# An antibody Fv against ribosomal protein L18e/L15P

The target is a ribosomal protein L18e/L15P domain-containing protein from Spermatophyta.

Target sequence: MSLTKRYVLKLFFSLKYITANVVDRNNGRIVSSASSVEAALKHGFECNRTCNAKAAAVVGEVLAMRIKVEGVPQIHCNVKKELDKGLKNHTKIWALITALRNGGIKIVDDSVL

Starting Fv, each chain numbered sequentially: VH: EVQLVESGGGLVQPGGSLRLSCAASGFDFDDDNFHWVRQAPGKGLEWVASIDLDLEETYYADSVKGRFTISADTSKNTAYLQMNSLRAEDTAVYYCARKDGDFPTYSFAYWGQGTLVTVSS VL: DIQMTQSPSSLSASVGDRVTITCRASQSGIINLAWYQQKPGKAPKLLIYSFSILESGVPSRFSGSRSGTDFTLTISSLQPEDFATYYCQQVNSLSPITFGQGTKVEIK

Co-folded model of the target and the binder:
């Protein structure tokens, strides 16, 4: 019985967007989400800059606020698995995670010993 | 080059069991998820089951919960649907489906050809 | 528990017509809506995901839009290859996934 990993961070990177979802494993619900192409965020980016490391940091800042509103106590992420998807996302992954932590979110990296 | 191929369909009696397979090729399997969607003759699409390999979780439609089990073997790039206690209303073409890895939610970009399951006396 | 009600259940149209198909969700909070095309004896084909984004290789005459809990697929100028059944699909969470009941587009 693994009740300690209830909320899981999932990251999605494409050439055009960055999306981060917090999933409740108990029921499969996405309880918080942020994306660089949301109407509310899109106007703050320069043209074609919705998928760089600066965009990743903004997504992380917004997600941190939304996680706190939802009252989620901590989130889990397998950071090594995200990094292993490709080197092109390494800077974006760390920018997003750093922004979450700077926003006061407890992140458990499931890939650390 | 991306393909999904279902197999294992056939005729089975009510109360019987059947195991469907979905062989995947041309995918990066590590990020992936598998879904089963069925279509009864002359009817619409009905989601059946999903497995998310990142979350290590499975999800089922209420109509099959407790009777069907979805699983995957990543070493073989294959997903399975074990169907037990089959009923006449389970008669359908069963499709295997997957999302594109870039999609943040389950929109199915890839579909197999389907395999027919007939539950009849 | 979100139901998707598709309308109409069928329609007849001529080549060149503008065709509109609607899905209505029973609840708000839809995270994703996709549209599929299915021809007899074939698997469904993804047309649109994330409400309005065209899948690669889908002609620009297809478009998707959203107004509240109403979601619309529009074919601006119907072509002979567009006669098919169309399904909407919502994902409010990773489970359950719900399809509309389908709309059959027939040649007049």
């Amino acid at each position: 019985m693994s009740l300690t990993k209830r909320y899981v961070l999932k990251l999605f990177f494409s050439l055009k967007y960055i999306t981060a979802n917090v999933v409740d494993r108990n029921n499969g619900r996405i309880v918080s989400s942020a994306s660089s192409v949301e109407a509310a965020l899109k106007h703050g980016f320069e043209c074609n800059r919705t998928c760089n490391a600066k965009a990743a940091a903004v997504v992380g800042e917004v997600l941190a606020m939304r996680i706190k509103v939802e009252g989620v106590p901590q989130i889990h992420c397998n950071v090594k698995k995200e990094l292993d998807k490709g080197l092109k996302n390494h800077t974006k992954i760390w920018a997003l995670i750093t922004a979450l932590r700077n926003g006061g979110i407890k992140i458990v990296d499931d890939s650390v010993l | 080059e991306v393909q999904l191929v279902e197999s294992g369909g056939g005729l089975v009696q009510p109360g019987g069991s059947l195991r469907l397979s979905c062989a995947a090729s041309g995918f990066d399997f590590d990020d992936d998820n598998f879904h089963w969607v069925r279509q009864a003759p002359g009817k619409g699409l009905e989601w059946v089951a999903s497995i998310d390999l990142d979350l290590e979780e499975t999800y089922y439609a209420d109509s099959v919960k407790g009777r069907f089990t979805i699983s995957a073997d990543t070493s073989k790039n294959t997903a399975y649907l074990q169907m037990n206690s089959l009923r006449a209303e389970d008669t359908a073409v069963y499709y295997c489906a997957r999302k594109d890895g870039d999609f943040p939610t389950y929109s199915f970009a890839y579909w197999g050809q389907g395999t027919l399951v007939t539950v009849s006396s | 528990d979100i139901q998707m009600t598709q309308s109409p259940s069928s329609l007849s149209a001529s080549v060149g017509d503008r065709v509109t198909i609607t899905c209505r969700a029973s609840q708000s909070g839809i995270i994703n809506l996709a549209w599929y095309q299915q021809k007899p004896g074939k698997a469904p084909k993804l047309l649109i995901y994330s409400f309005s984004i065209l899948e690669s290789g889908v002609p620009s005459r297809f478009s998707g839009s959203r107004s509240g809990t109403d979601f619309t697929l529009t074919i601006s100028s119907l072509q002979p290859e567009d006669f098919a059944t169309y399904y909407c699909q919502q994902v409010n969470s990773l489970s359950p996934i719900t399809f509309g009941q389908g709309t059959k587009v027939e040649i007049k």

All structures and outcomes here are computed, and no affinity has been measured.

## The heavy loops and light position 53

The first candidate is heavy D30W+K99R with light N32H+S93T. Heavy Lys99 grazes target Phe12, light Ser93 rests against target Arg29, and the other two make no steady contact. Swap these in and the binder is predicted to end up stronger, so this becomes the reference. Heavy Arg99 lies against Phe12 despite the like charge of target Lys10 nearby, and light Thr93 keeps the Arg29 contact. The pose shifts, drawing heavy Leu55 and Tyr59 toward target Arg25. Better packing may explain the gain, but no single mutation can take credit.

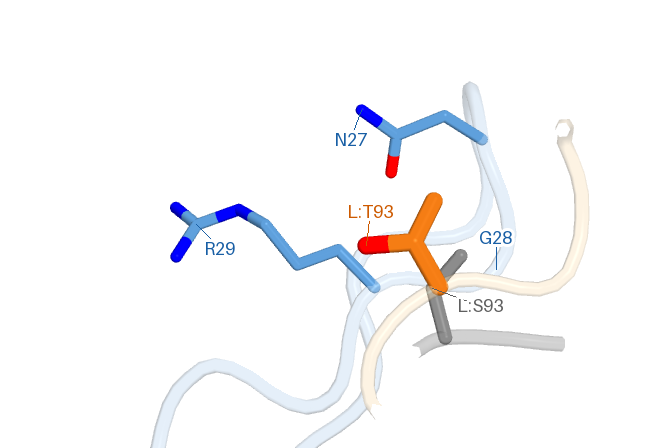
Light S93T, old side chain gray and new orange, beside target Asn27, Gly28 and Arg29 in blue. Here and below, any dashes link polar atoms that lie close in one sampled model; the text counts only contacts that most of the models share.

Next comes heavy L53D+E57W+R99F with light I53F. Heavy Leu53 brushes target Lys81, heavy Glu57 forms a salt bridge with target Arg25, heavy Arg99 meets target Phe12, and light Ile53 meets target Val37. What this variant does to predicted binding is reduce it sharply. No reliable pose emerges, so the cause is unclear, though three new aromatic rings may be hard to accommodate.

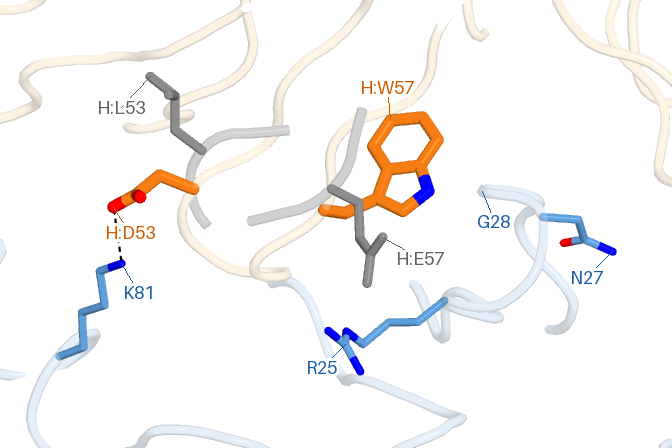
Heavy E57W+L53D near target Arg25 and Lys81.

In heavy D31Q+D54Y, Asp31 starts against target Lys85, while Asp54 touches target Lys10 and pairs with Lys81, close to the like-charged Glu82. Model output: essentially unaltered binding, and the reference stays. Heavy Gln31 loses contact, but Tyr54 lies against target Lys10, Lys81 and Glu82 and hydrogen-bonds to the latter two. Packing and relief of repulsion plausibly offset the lost salt bridge.

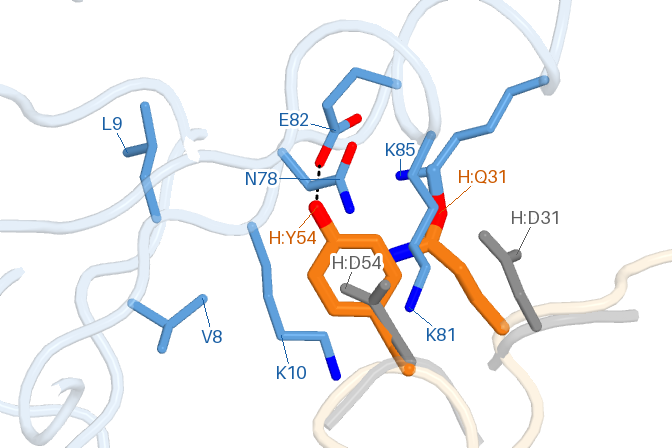
Heavy D54Y+D31Q with target Lys10, Lys81, Glu82 and Lys85.

Heavy G101E with light I53H replaces a glycine that skims target Phe12 and the isoleucine against target Val37. With both swapped in, the modelled binder is stronger and becomes the reference. Heavy Glu101 only grazes target Ser14, and light His53 has no steady partner, so direct contacts explain little. Heavy Pro104 does settle against target Phe12, hinting at an indirect effect on CDR-H3.

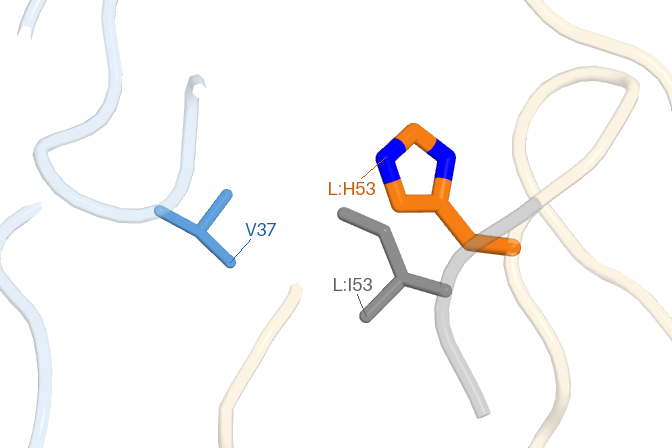
Light I53H beside target Val37.

## The target's Arg25–Ile30 loop and Lys10 patch

Heavy Y59I+Y106R with light T93M+L94D changes residues surrounding one target loop. Heavy Tyr59 and Tyr106 hydrogen-bond to the backbones of target Arg25 and Gly28, respectively. Light Thr93 touches target Arg29, and light Leu94 covers Gly28 while bonding backbone to backbone with Asn27. The predicted effect is a large loss of binding, with no dependable pose. Glycine leaves the target backbone exposed, and charged replacements may cover it less well than a ring or leucine does.

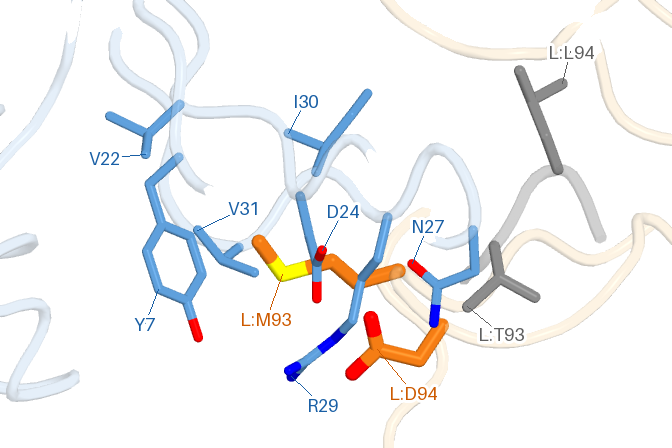
Light T93M+L94D, overlaid on the reference pose, near target Asn27, Arg29 and Ile30.

The next candidate is heavy D52S+R99L with light T93H+S95K. Heavy Asp52 forms a salt bridge with target Lys10, and heavy Arg99 contacts Phe12. Light Thr93 and Ser95 meet target Arg29 and Asn27. The model reports severely impaired binding and cannot place the antibody with confidence. Removing an acid and adding a lysine near basic target residues is a plausible cause.

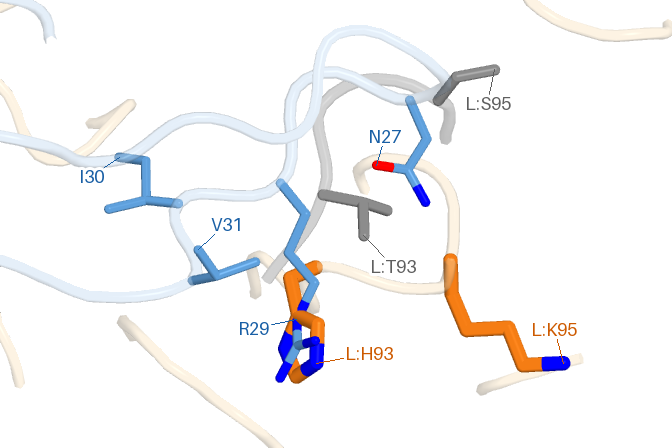
Light T93H+S95K, overlaid on the reference pose, near target Asn27 and Arg29.

Heavy D31S+N33K alters the edge of the interface, where Asp31 brushes target Phe12 and Lys85, and Asn33 brushes target Lys10. Make these swaps and the binder is expected to be much weaker, without a trustworthy pose. Since heavy Asp31 was replaceable earlier, suspicion falls on the new lysine, which could repel target Lys10.

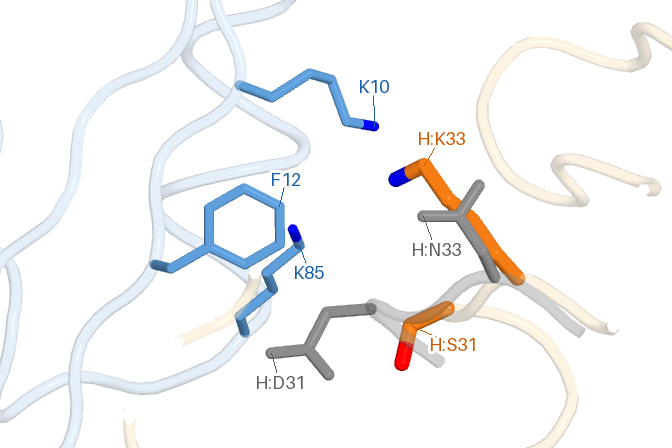
Heavy D31S+N33K near target Lys10, Phe12 and Lys85.

Now consider heavy D52G+D54E+L55Q with light L94Y. Heavy Asp52 pairs with target Lys10, and heavy Asp54 with Lys81 and Lys85. Heavy Leu55 nestles among target Val8, Lys10 and Val23, and light Leu94 covers target Gly28. What the variant does to computed binding is cut it drastically, leaving the pose unresolved. Glycine cannot form a salt bridge and glutamine suits valines poorly, so several losses may add up.

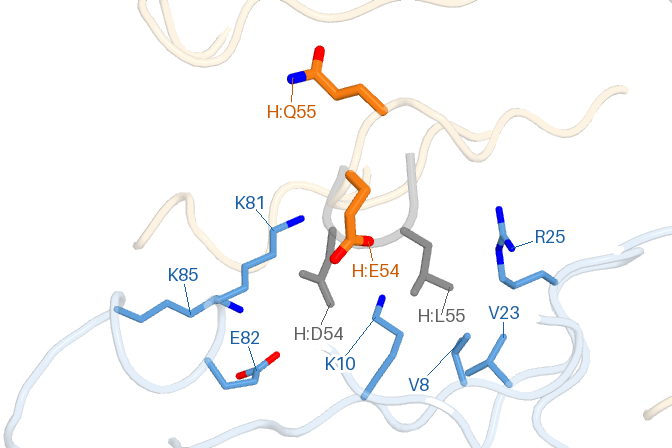
Heavy D54E+L55Q, overlaid on the reference pose, near target Val8, Lys10, Val23 and Lys81.

## CDR-H3 and its flanking loops

Heavy D102L+F103N+T105Q comes with light L94R. Heavy Asp102 hydrogen-bonds to target Ser14 and touches Tyr17, heavy Phe103 meets target Val37, and heavy Thr105 meets Ile30. Light Leu94 again starts on target Gly28. The prediction is greatly impaired binding. The pose moves: heavy Leu102 touches target Ser14, heavy Asn103 and Gln105 lie toward Phe12, and light Arg94 loses contact. Heavy Pro104 gives up target Phe12, Thr19 and Asn21, suggesting that CDR-H3 has been unseated.

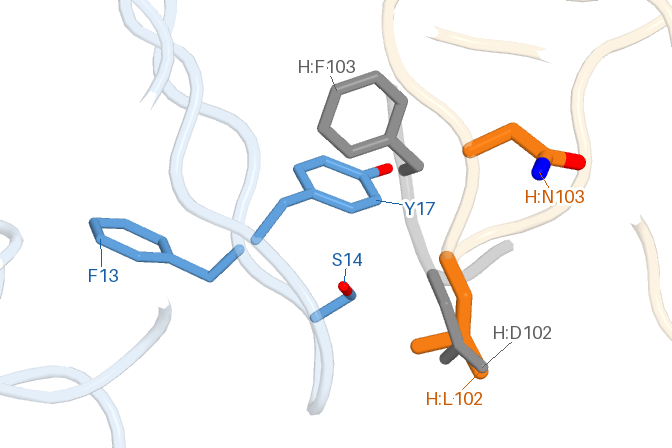
Heavy D102L+F103N, with the old binder overlaid on the new pose, near target Phe13, Ser14 and Tyr17.

Heavy N33Y+D54Y+L55N with light L94W revisits the basic patch. Heavy Asn33 grazes target Lys10, Asp54 pairs with target Lys81 and Lys85, and Leu55 contacts target Val8 and Val23. Light Leu94 sits over target Gly28. These swaps yield a far weaker predicted binder with no credible pose. Heavy D54Y was tolerated before, so the polar replacement of Leu55 or the other added rings are likelier causes.

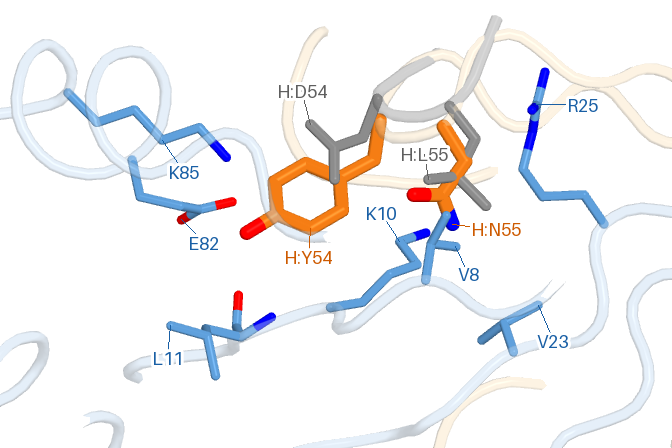
Heavy D54Y+L55N, overlaid on the reference pose, near target Val8, Lys10, Val23 and Lys85.

Heavy D102E+Y106T lengthens the acid at target Ser14 and Tyr17 and removes the ring over target Gly28 and Ile30. Its modelled effect is to reduce binding. Heavy Glu102 hydrogen-bonds to target Ser14 and Leu15, but Thr106 makes no steady contact, and heavy Pro104 loses its bond to target Asn21. Threonine is probably too short to stand in for tyrosine.

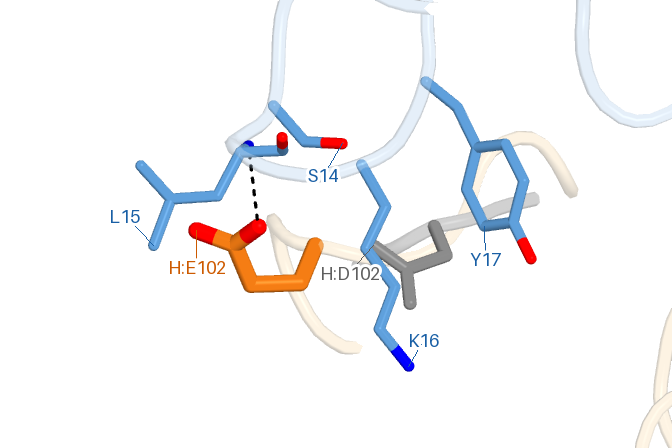
Heavy D102E beside target Ser14, Leu15, Lys16 and Tyr17.

Next is heavy Y59S+T105W with light N92L+T93D. Heavy Tyr59 lies along target Arg25, Asn27 and Gly28, and heavy Thr105 against Ile30. Light Asn92 skims target Arg29 and Ile30, while light Thr93 contacts Arg29. Model output: heavily impaired binding, with an uncertain pose. An acid near Arg29 does not rescue a combination that probably leaves a gap at heavy 59 and crowds heavy 105.

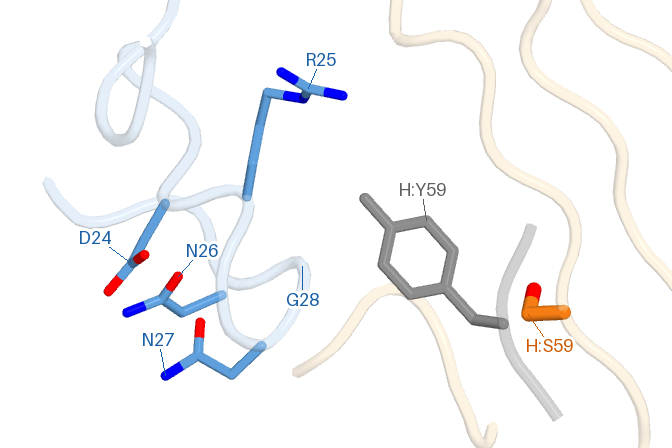
Heavy Y59S beside target Arg25, Asn27 and Gly28.

## Around target Arg25, Val37 and Ile30

In heavy E57L+E101F, Glu57 starts salt-bridged to target Arg25, and Glu101 just reaches target Ser14. Swap in both and predicted binding weakens. Heavy Leu57 still touches Arg25 without the charge pairing, Phe101 gains nothing, and heavy Leu55 slips off target Val23. The new hydrophobic groups may be too exposed to pay their way.

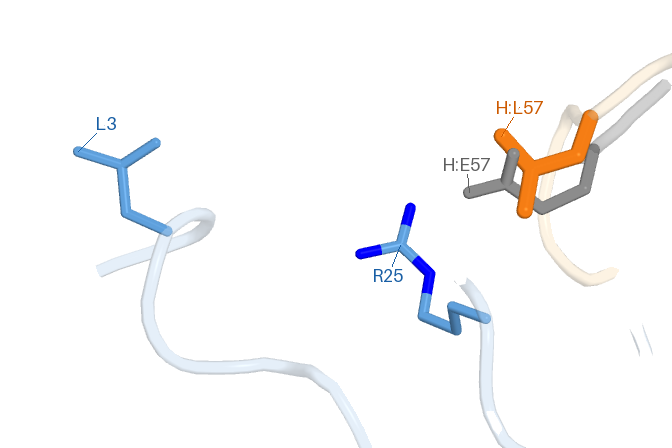
Heavy E57L near target Leu3 and Arg25.

Heavy E57Q+F103Y comes with light Y49F+I97W. Heavy Glu57 pairs with target Arg25 and heavy Phe103 rests on target Val37, while neither light residue has a steady partner. What this variant does to predicted binding is improve it, making it the reference. Heavy Tyr103 spans target Ser35 and Val37, and heavy Asp102 gains a salt bridge to target Lys16. Light Phe49 brushes Val37, and light Trp97 makes no steady contact. Heavy Gln57 only grazes Arg25, so that salt bridge is dispensable here. The gain may come from a better-seated CDR-H3.

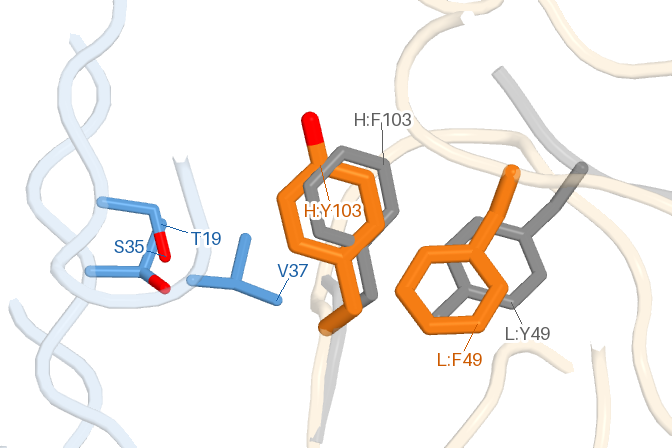
Heavy F103Y and light Y49F near target Thr19, Ser35 and Val37.

Heavy P104G+Y106K replaces two rings. Pro104 lies on target Phe12 and Thr19 and bonds through its backbone to Asn21, while Tyr106 covers target Gly28 and Ile30. The model predicts much poorer binding. Heavy Gly104 and Lys106 keep the hydrogen bonds, but packing against Phe12, Thr19 and Gly28 disappears, as does heavy Asp102's salt bridge. Hydrogen bonds alone seem insufficient, and glycine may also loosen the loop.

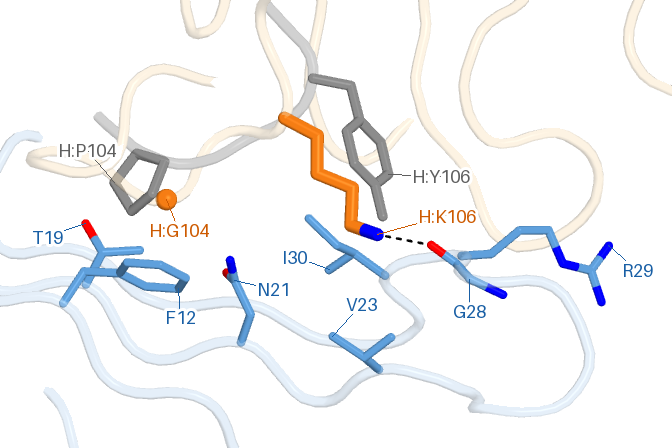
Heavy P104G+Y106K with target Phe12, Thr19, Asn21, Gly28 and Ile30.

Consider heavy Q57K+Y103L with light I30S+H53K. Heavy Gln57 grazes target Arg25, heavy Tyr103 covers target Ser35 and Val37, and light Ile30 is free. Light His53 now touches target Val37 and bonds to its backbone. With these swaps, the computed binder is far weaker. The pose shifts, heavy Leu103 loses contact, and heavy Asp102 parts from target Lys16. Heavy Lys57 lies against target Arg25 and light Lys53 near target Lys42, so repulsion may compound the lost ring.

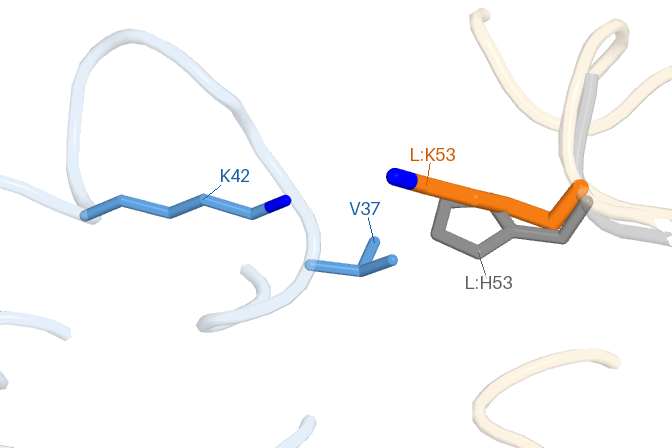
Light H53K, with the old binder overlaid on the new pose, near target Val37 and Lys42.

Heavy Y106W comes with light I31R+S50K+N92Y. Heavy Tyr106 covers target Gly28 and Ile30, light Ile31 touches target Ile30 and Val31, and light Ser50 skims target Val37. Light Asn92 shares a backbone hydrogen bond with target Ile30. Model output: impaired binding. Heavy Trp106 preserves the tyrosine's contacts, light Arg31 pairs with target Glu70, and light Lys50 reaches target Glu38. However, the light chain's contacts with target Ile30, Val31 and Arg29 fade, which probably outweighs the new salt bridge.

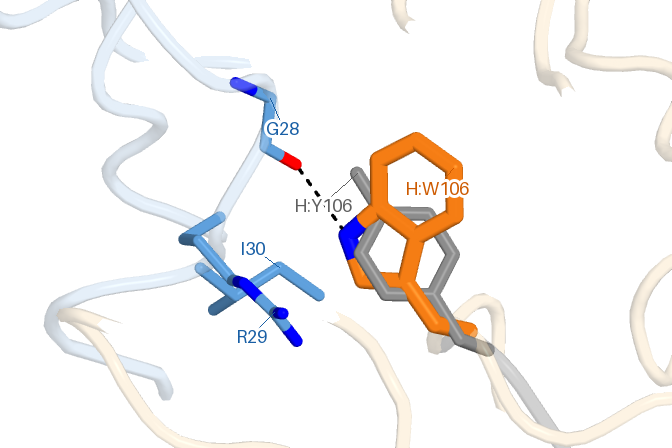
Heavy Y106W beside target Gly28, Arg29 and Ile30.

## The whole interface

The best design carries heavy D30W+E57Q+K99R+G101E+F103Y and light N32H+Y49F+I53H+S93T+I97W. It is predicted to bind far better than the start, with a confidently modelled interface.

Final sequence: VH: EVQLVESGGGLVQPGGSLRLSCAASGFDFWDDNFHWVRQAPGKGLEWVASIDLDLEQTYYADSVKGRFTISADTSKNTAYLQMNSLRAEDTAVYYCARRDEDYPTYSFAYWGQGTLVTVSS VL: DIQMTQSPSSLSASVGDRVTITCRASQSGIIHLAWYQQKPGKAPKLLIFSFSHLESGVPSRFSGSRSGTDFTLTISSLQPEDFATYYCQQVNTLSPWTFGQGTKVEIK

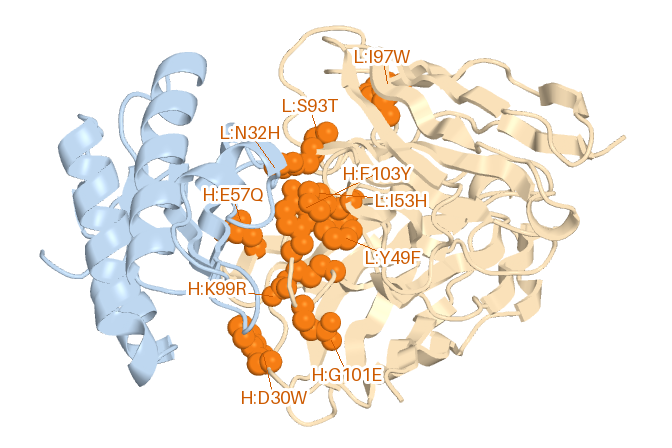
The final complex, target pale blue and binder pale orange, with side chains that differ from the start as orange spheres.

Because mutations came in groups, individual preferences remain inferences. In CDR-H2, the predictions favor an acid at heavy 52 for target Lys10, leucine at heavy 55 for target Val8 and Val23, and tyrosine at heavy 59 along target Arg25 to Gly28. Heavy 54 can take aspartate or tyrosine, and heavy 57 can take neutral glutamine.

In CDR-H3, they favor heavy Arg99 and Pro104 against target Phe12, and heavy Asp102 at target Ser14 and Lys16. Aromatic rings suit heavy 103, over target Val37, and heavy 106, over target Gly28 and Ile30, with a compact threonine at heavy 105. The light chain contributes Ile31, Asn92 and Thr93 along target Arg29 to Val31, and His53 at target Val37.

The predictions argue against adding lysines near the target's basic residues, shrinking the contacting rings, or making heavy Leu55 polar. Light Leu94 is also best kept, since every candidate replacing it fares much worse in the model.